# Substitutions in a minibinder against a GspI C-terminal domain protein

A methionine sits midway along the helical face that forms this binding site, among small alanines and threonines, with aliphatic and charged side chains farther out. The target is a type II secretion system protein GspI C-terminal domain-containing protein from Betaproteobacteria. All structures and binding outcomes below come from prediction, and none has been measured.

Target sequence: MLLIFVLMGFLLQSVRSVQREIERTLVAAEVMSLRTELQLAVASAINRGQEGQIAHWAGKNPLELAGRPPDARSLPGPESGPRIGQQWNWDGARGLLAYDYEDGGQLTLRIVGVRDRPAEGWSLGGGLVLVREQK

Starting minibinder, 94 residues: DDDDDDEKILKMLEKFKEQLEIILKFASSGKISKKSEKILIDIATNIYKYEVKLVKAYVKNRSSSSSKDLKEILELYESNFKLISKILKKLEKN

Backbone model:
């Protein structure tokens, strides 16, 4: 009887570990996709001679910048606050785009200018960095 | 949840394909600044790296025996790799 409970406990832990790895991998791919969209927007703006406009993207919602022309007007305020769930949530007060994992962890993204002292992050070009933090 | 991991992975690879097709069009448009070229090379390289990680994690952790979905995923992965190679060749000549 005791051995059966131990084996069932190990099986459940192994299944949950696999599910966490898949979610983390898919979210990392979504982050890479978002990073790609932002880098494309930067590259396009540089190629059109609009490099001076890119500095205004710092602090903006990355989802609203992805796939948009660089000359888009200021975006409306955040449509949603922080959420526990299955999708990205923009926190306009903190300037953070957040994803809440099913296991309770959180990933945050923000766009920062290189001159705003980013500790680490991915260069987007044009003096912008995508800062990622995971808890 | 109810979501099929195979469907999520296929959708992500299709998203990468769309992005790679945009990059290829950009790379093929002729006059690309050196700054933009460096950004496009970085994008293509990073998509390749993440697609390798994504497919490896999928194959390692799949519990399904469906060979159809695995075949579709591997075919799309291979197609995207060919796009990446074509993009990098175009940018090398710039």
């Amino acid at each position: 009887m005791l051995l059966i409970f131990v084996l069932m406990g190990f099986l459940l832990q192994s299944v949950r570990s696999v599910q966490r790895e898949i979610e983390r991998t898919l979210v990392a791919a979504e982050v890479m996709s978002l990073r790609t969209e932002l880098q494309l927007a930067v590259a396009s703006a540089i190629n059109r001679g609009q490099e001076g406009q890119i500095a205004h993207w710092a602090g903006k919602n990355p989802l609203e910048l992805a796939g948009r022309p660089p000359d888009a007007r200021s975006l409306p305020g955040p449509e949603s606050g922080p959420r526990i769930g299955q999708q990205w949530n923009w926190d306009g007060a903190r300037g953070l785009l957040a994803y809440d994992y099913e296991d309770g962890g959180q990933l945050t993204l923000r766009i920062v200018g290189v001159r705003d002292r980013p500790a680490e992050g991915w260069s987007l070009g044009g003096g912008l960095v995508l800062v990622r933090e995971q808890k | 949840d109810d979501d099929d991991d195979d469907e999520k992975i296929l959708k992500m690879l299709e998203k990468f394909k769309e992005q790679l097709e945009i990059i290829l069009k950009f790379a093929s448009s002729g006059k690309i600044s050196k700054k933009s070229e460096k950004i496009l090379i970085d994008i293509a390289t990073n998509i390749y790296k993440y697609e390798v990680k994504l497919v490896k994690a999928y194959v390692k952790n799949r519990s399904s025996s469906s060979s159809k979905d695995l075949k579709e995923i591997l075919e799309l992965y291979e197609s995207n790799f060919k796009l990446i190679s074509k993009i990098l060749k175009k940018l090398e000549k710039n």

The binder's first helix runs along the site from target I22 to N47, a loop turns beside N47, and the second helix runs back toward target V18. Binder F16, N46 and Y50 gather around the methionine, M32. Each round applies a pair of substitutions to the incumbent, the best design so far.

## Round 1: S33->K and N61->H

With S33->K and N61->H, the design outperforms the starting binder in silico. In the loop, K33 keeps the backbone hydrogen bond to target N47 and also rests against that residue, while binder S36 gains a hydrogen bond to the N47 backbone. On helix 2, H61 preserves the asparagine's hydrogen bond to target E21 and its contact with V18 and I22, adding packing against E21. Larger side chains may fill out both ends of the interface, though neither is tested alone. Both are carried forward.

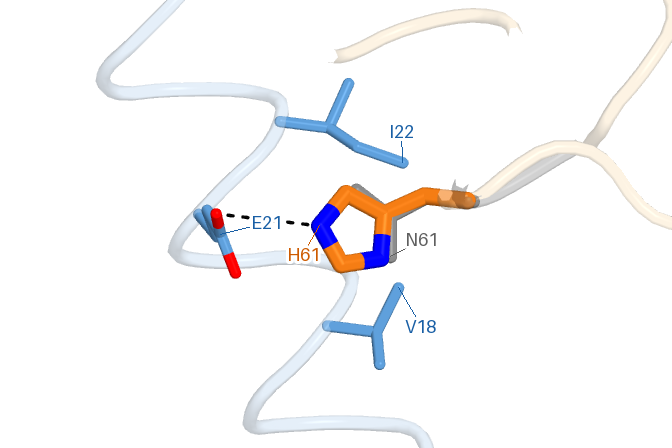
N61->H beside target V18, E21 and I22, with the old side chain gray, the new one orange and target residues blue. These views use one predicted model apiece and draw its polar contacts as dashes; some don't hold up in repeat predictions, and the text doesn't count them.

## Round 2: K8->F and K33->N

Predicted binding is essentially unchanged by K8->F and K33->N. F8, on helix 1, reaches target A29 as well as L26, and N33 adds target I46 while keeping the backbone bond to N47. Losses along helix 1, including binder Q19's hydrogen bond to the target S33 backbone, may offset these gains. The incumbent stays.

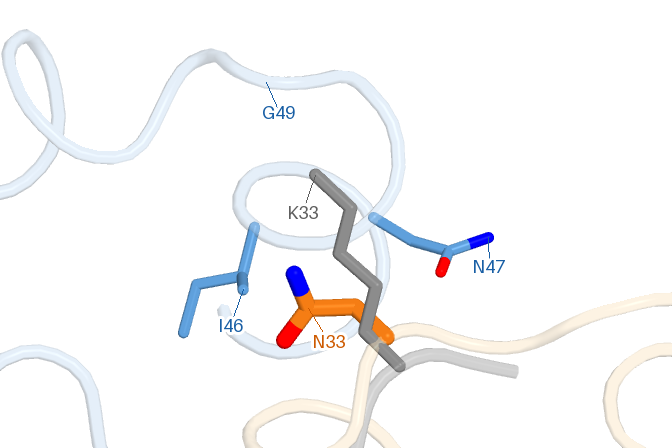
K33->N with target I46, N47 and G49.

## Round 3: I9->R and F26->R

The pair I9->R and F26->R is far inferior by the score. Binder F26 lies across target A43, S44 and N47, whereas I9 only grazes target L26. Neither arginine holds a stable contact, the pose shifts, and binder K8 and M12 lose their packing. Replacing hydrophobic helix 1 residues with charges plausibly disturbs the interface, the binder's own fold, or both.

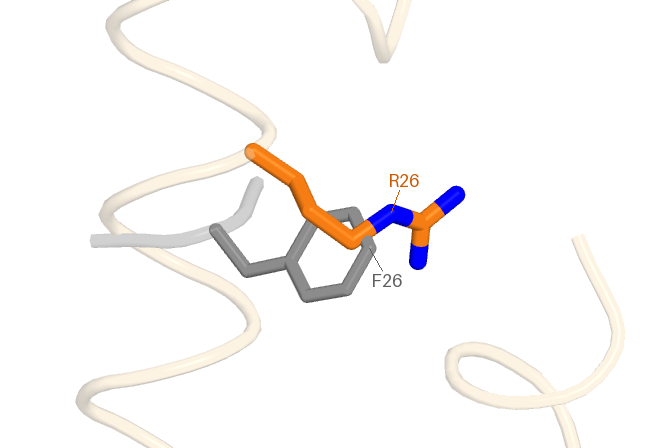
F26->R with the old binder superposed on the new pose and no target residue near enough to draw.

## Round 4: M12->A and I22->L

M12->A with I22->L performs on a par with the incumbent and is not adopted. Binder M12 covers target A29 and E30, but alanine merely brushes A29. Binder residue 22 loses a marginal contact with target L40, and the salt bridge from binder K15 to target E37 disappears. These contacts appear dispensable here.

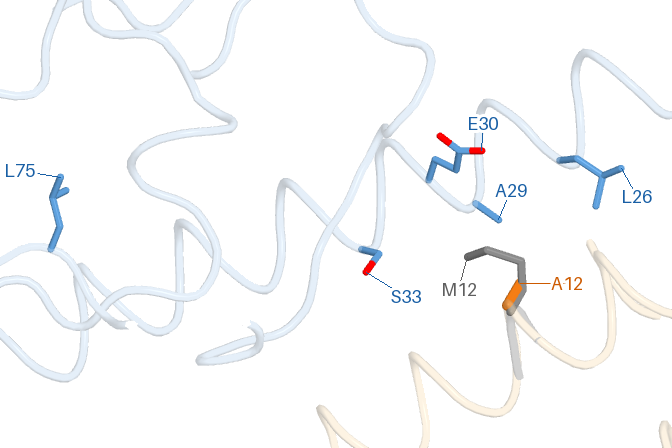
M12->A with target L26, A29, E30, S33 and L75.

## Round 5: Q19->T and H61->R

The score hardly moves with Q19->T and H61->R. Binder Q19 hydrogen-bonds to target S33 and E37, and H61 to target E21, yet neither replacement keeps a persistent contact. The binder takes a different pose, so the tie says little about what those bonds contribute in the original one. The incumbent is retained.

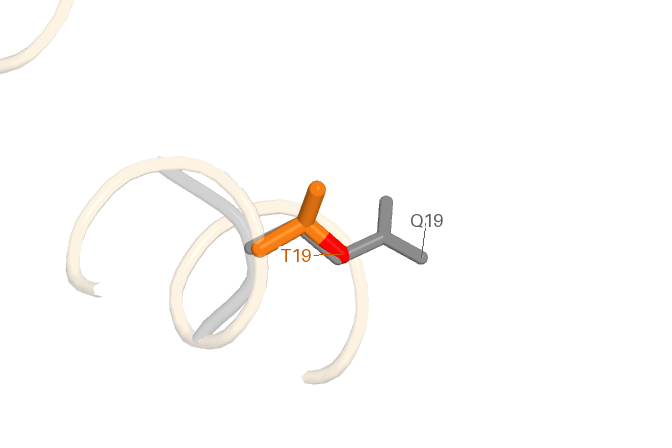
Q19->T with the old binder superposed on the new pose and no target residue near enough to draw.

## Round 6: M12->Q and F26->L

Predicted binding is much weaker with M12->Q and F26->L. Q12 gives up target A29 and E30 for a faint contact with S33. Leucine at binder position 26 only skims target S44, and binder S36 loses its hold on target N47. Since alanine is tolerated at position 12, suspicion falls on the missing aromatic ring, although a penalty from glutamine cannot be excluded.

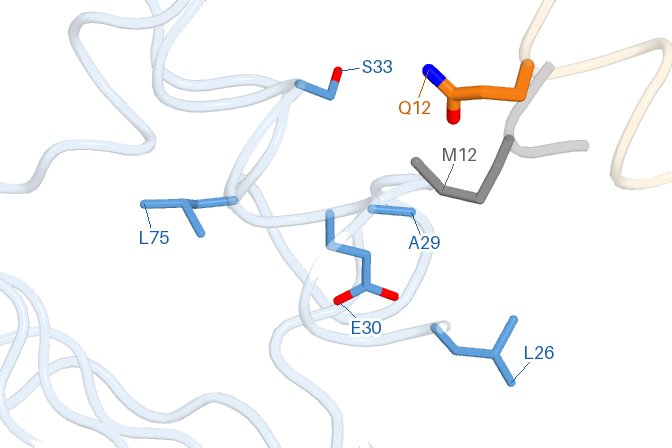
M12->Q with target L26, A29, E30, S33 and L75.

## Round 7: I39->S and I43->S

Introducing I39->S and I43->S yields a design that greatly underperforms in silico. These helix 2 isoleucines together cover target T36, Q39, L40 and A43. S39 scarcely reaches the target, and S43 offers a hydrogen bond to target Q39 in place of the packing. That polar contact apparently cannot repay the loss of buried nonpolar surface.

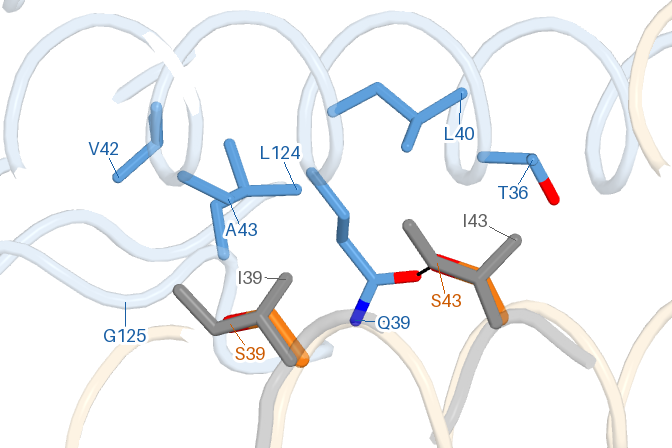
I39->S and I43->S with target T36, Q39, L40, V42, A43, L124 and G125.

## Round 8: K31->V and I47->V

K31->V and I47->V leave predicted binding about level. Loop residue 31 is at the fringe of target N47, and helix 2 residue 47 at the fringe of target M32 and T36, both before and after. With so little contact at stake, a tie is unsurprising, and the incumbent stands.

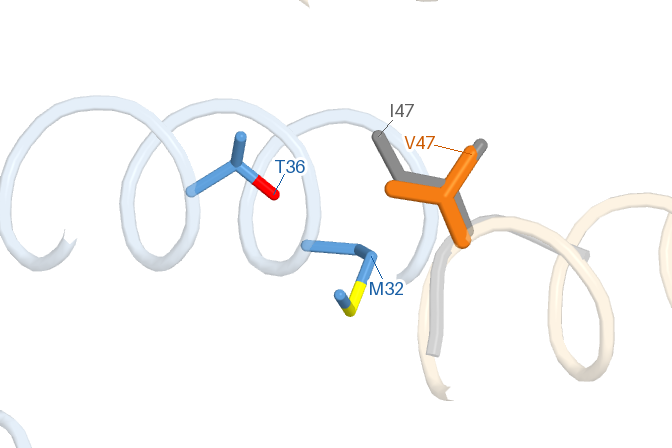
I47->V with target M32 and T36.

## Round 9: D5->R and A57->L

Predicted binding is stronger with D5->R and A57->L. On helix 2, alanine reaches only target T25, while leucine spans I22, T25 and L26, a largely nonpolar patch suited to a branched side chain. R5 lies against target I22 as the aspartate does. Elsewhere, binder K60 gains a salt bridge to target E21, and K33 packs against target I46 and hydrogen-bonds to its backbone. The leucine offers the more obvious explanation, but its effect is not isolated. Both substitutions enter the incumbent.

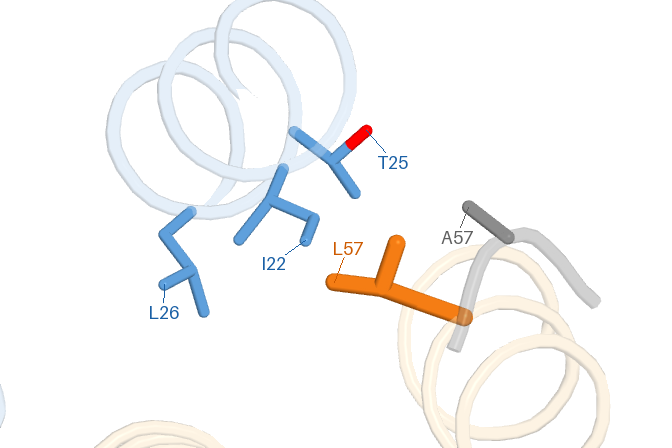
A57->L with target I22, T25 and L26.

## Round 10: S36->A and Y50->M

By the score, S36->A with Y50->M is markedly inferior. A36 still touches target A43 but lacks the hydroxyl that bonds to its backbone. M50 keeps the tyrosine's contacts with target A28 and M32 and adds A29. The pose nevertheless shifts, breaking contacts made by binder R5, K8 and M12. The serine's hydrogen bond may help hold the helices in register, though the methionine could also be responsible.

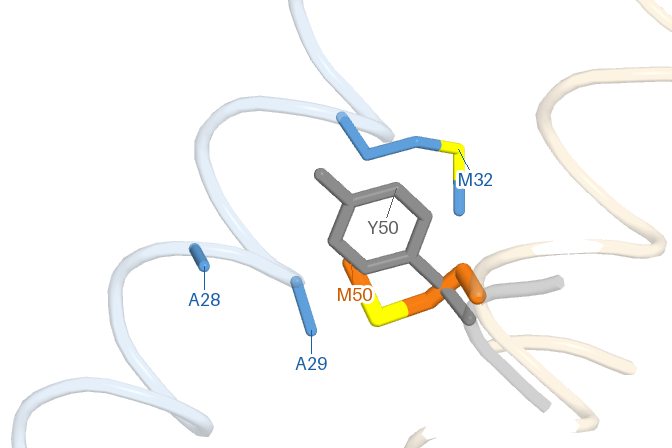
Y50->M with target A28, A29 and M32.

## Round 11: K8->L and L54->F

The variant carrying K8->L and L54->F underperforms in silico. L8 keeps the contact with target L26 and removes a positive charge near target R83, which ought to help. On helix 2, however, F54 meets target T25 where leucine meets A29. Binder M12 loses target E30, and K33 loses target I46. The ring may be too bulky to seat in the leucine's place.

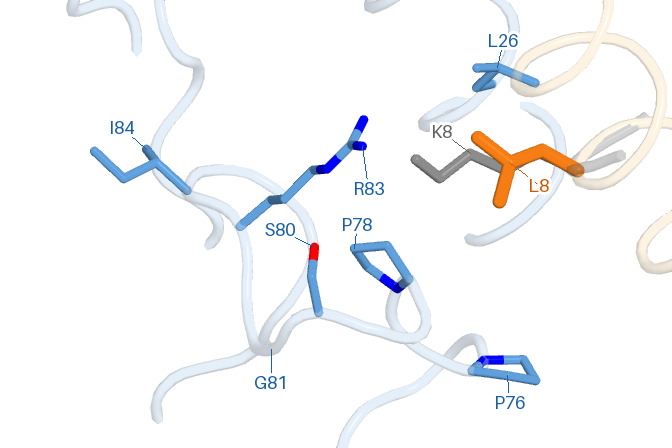
K8->L with target L26, P76, P78, S80, G81, R83 and I84.

## Round 12: D4->I and K31->N

D4->I and K31->N make no appreciable difference to the score. Isoleucine abandons binder D4's salt bridge with target R83, and N31 remains as peripheral to target N47 as the lysine. An ion pair at the edge of the site, probably exposed to water, seems to contribute little. Neither substitution is kept.

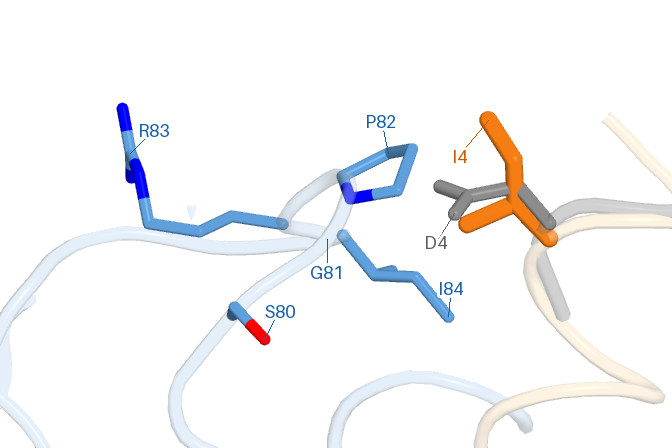
D4->I with target S80, G81, P82, R83 and I84.

## Round 13: D4->E and I32->L

Predicted binding becomes far weaker with D4->E and I32->L. E4 fails to keep the salt bridge to target R83, loop residue 32 only grazes target N47 in either form, and binder Q19 loses its hydrogen bond to target E37. These contacts do not explain so large a drop. Because round 12 tolerates losing the same bridge, one possibility is that I32 shapes the binder's loop.

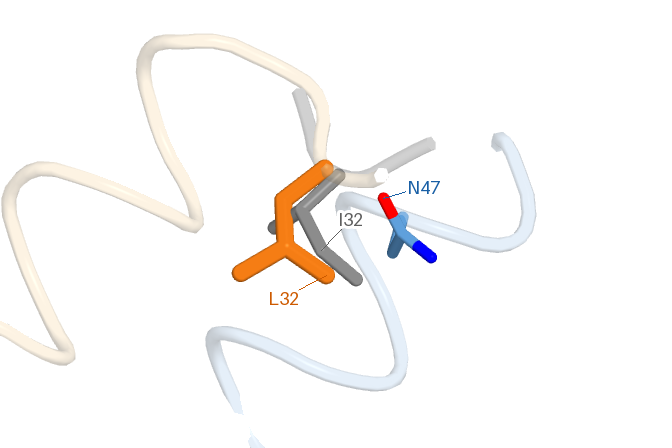
I32->L with target N47.

## Round 14: K33->S and Y50->E

The combination of K33->S and Y50->E roughly ties with the incumbent, which remains in place. Binder S33 keeps only the backbone bond to target N47. E50 lets go of target A28 but still lies against M32, presumably through its methylene groups. This tolerance at position 50 points toward S36->A as the likelier cause of the drop in round 10, without proving it.

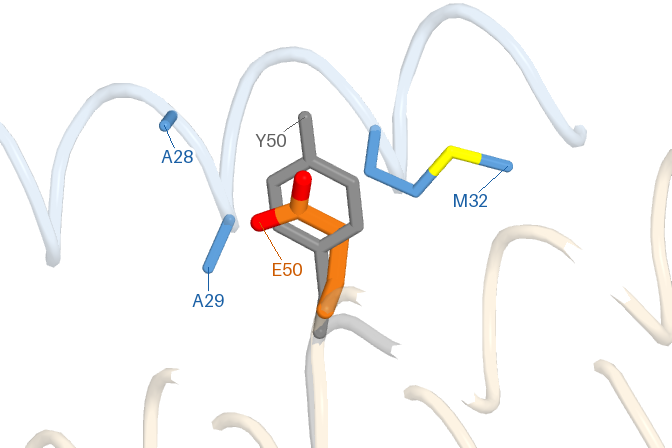
Y50->E with target A28, A29 and M32.

## Round 15: K8->E and I9->L

K8->E together with I9->L is inferior by the score. E8 retains target L26 and removes the like-charge pairing with target R83, while L9 loses the isoleucine's slight contact with L26. Such modest interface changes leave the decline unexplained, and binder I9 may matter for packing within the binder.

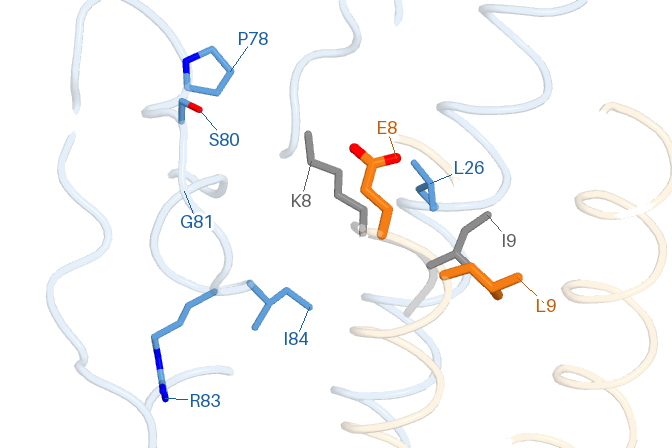
K8->E and I9->L with target L26, P78, S80, G81, R83 and I84.

## Round 16: D4->A and K8->E

With D4->A and K8->E, predicted binding holds about steady, and the incumbent is unchanged. A4 drops the salt bridge to target R83, and E8 contacts target P82 as well as L26. Glutamate at position 8 is thus tolerated here, which suggests that I9->L is the liability in round 15, although the change at position 4 clouds the comparison.

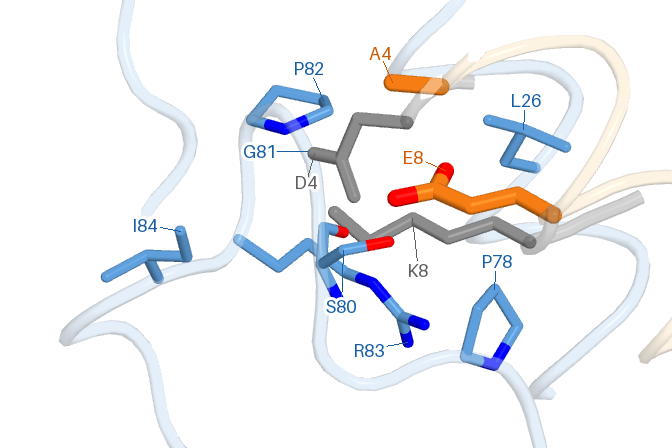
K8->E and D4->A with target L26, P78, S80, G81, P82, R83 and I84.

## Round 17: I39->L and L57->Y

The design with I39->L and L57->Y underperforms the incumbent in silico. L39 keeps target A43 but trades Q39 for V42 and G125. Y57 exchanges target L26 for E21, and binder K60 and H61 lose their polar bonds to that glutamate. The tyrosine may crowd out E21's partners, though the altered shape at position 39 could contribute.

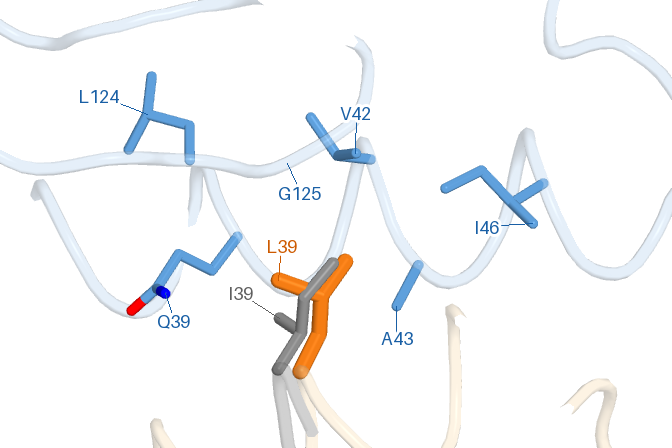
I39->L with target Q39, V42, A43, I46, L124 and G125.

## Round 18: K8->Y and L54->Y

Predicted binding weakens with K8->Y and L54->Y. Y8 extends from target L26 to G77 and P78, while Y54 moves from target A29 to T25. As in round 11, binder M12 loses target E30 and K33 loses its packing against target I46. Because phenylalanine at position 8 is tolerated in round 2, the aromatic ring at 54 is the likelier shared cause.

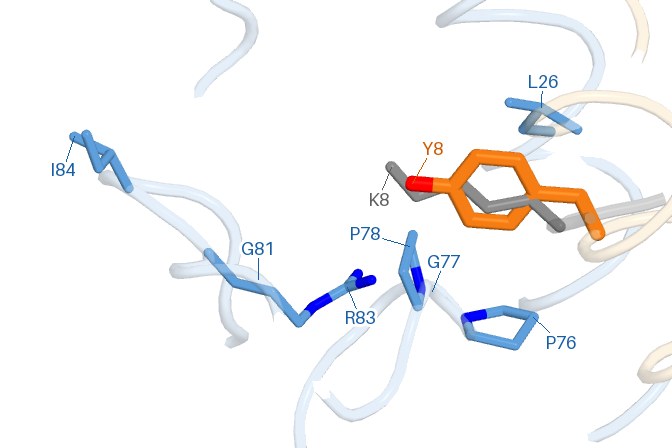
K8->Y with target L26, P76, G77, P78, G81, R83 and I84.

## The final design

The best design is the incumbent from round 9, carrying D5->R, S33->K, A57->L and N61->H. It is far superior to the start by the score, and its interface is predicted with confidence.

Final sequence: DDDDRDEKILKMLEKFKEQLEIILKFASSGKIKKKSEKILIDIATNIYKYEVKLVKLYVKHRSSSSSKDLKEILELYESNFKLISKILKKLEKN

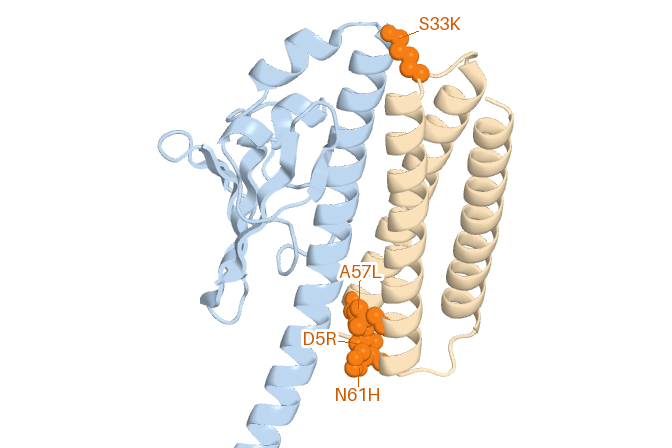
The whole final complex, with the target pale blue, the binder pale orange and the side chains that differ from the start as orange spheres.

## What the target wants from a binder

The predictions favor closely fitted nonpolar side chains along the target's helical face, with the caveat that every substitution is tested in a pair. In the binder, that means an aromatic F26 over target A43, S44 and N47, isoleucines at 39 and 43 over the stretch from target T36 to A43, and leucines at 54 and 57 against target A29 and the I22, T25 and L26 patch. Binder F16 covers target M32 but is never varied.

Polar contacts accompany this packing in the favored design: binder S36 bonds to the target A43 backbone, the backbone of residue 33 to target N47, and K60 and H61 to target E21. Binder positions 4, 8, 12, 31, 33, 47 and 50 each accept at least one replacement, and the salt bridge to target R83 appears optional.

The predictions disfavor arginine or leucine at binder position 26, serines at 39 and 43, alanine at 36, and aromatic rings at 54 and possibly 57. They also favor leaving binder I9 and I32 alone, since even leucine at either position accompanies weaker predicted binding despite their minimal contact with the target.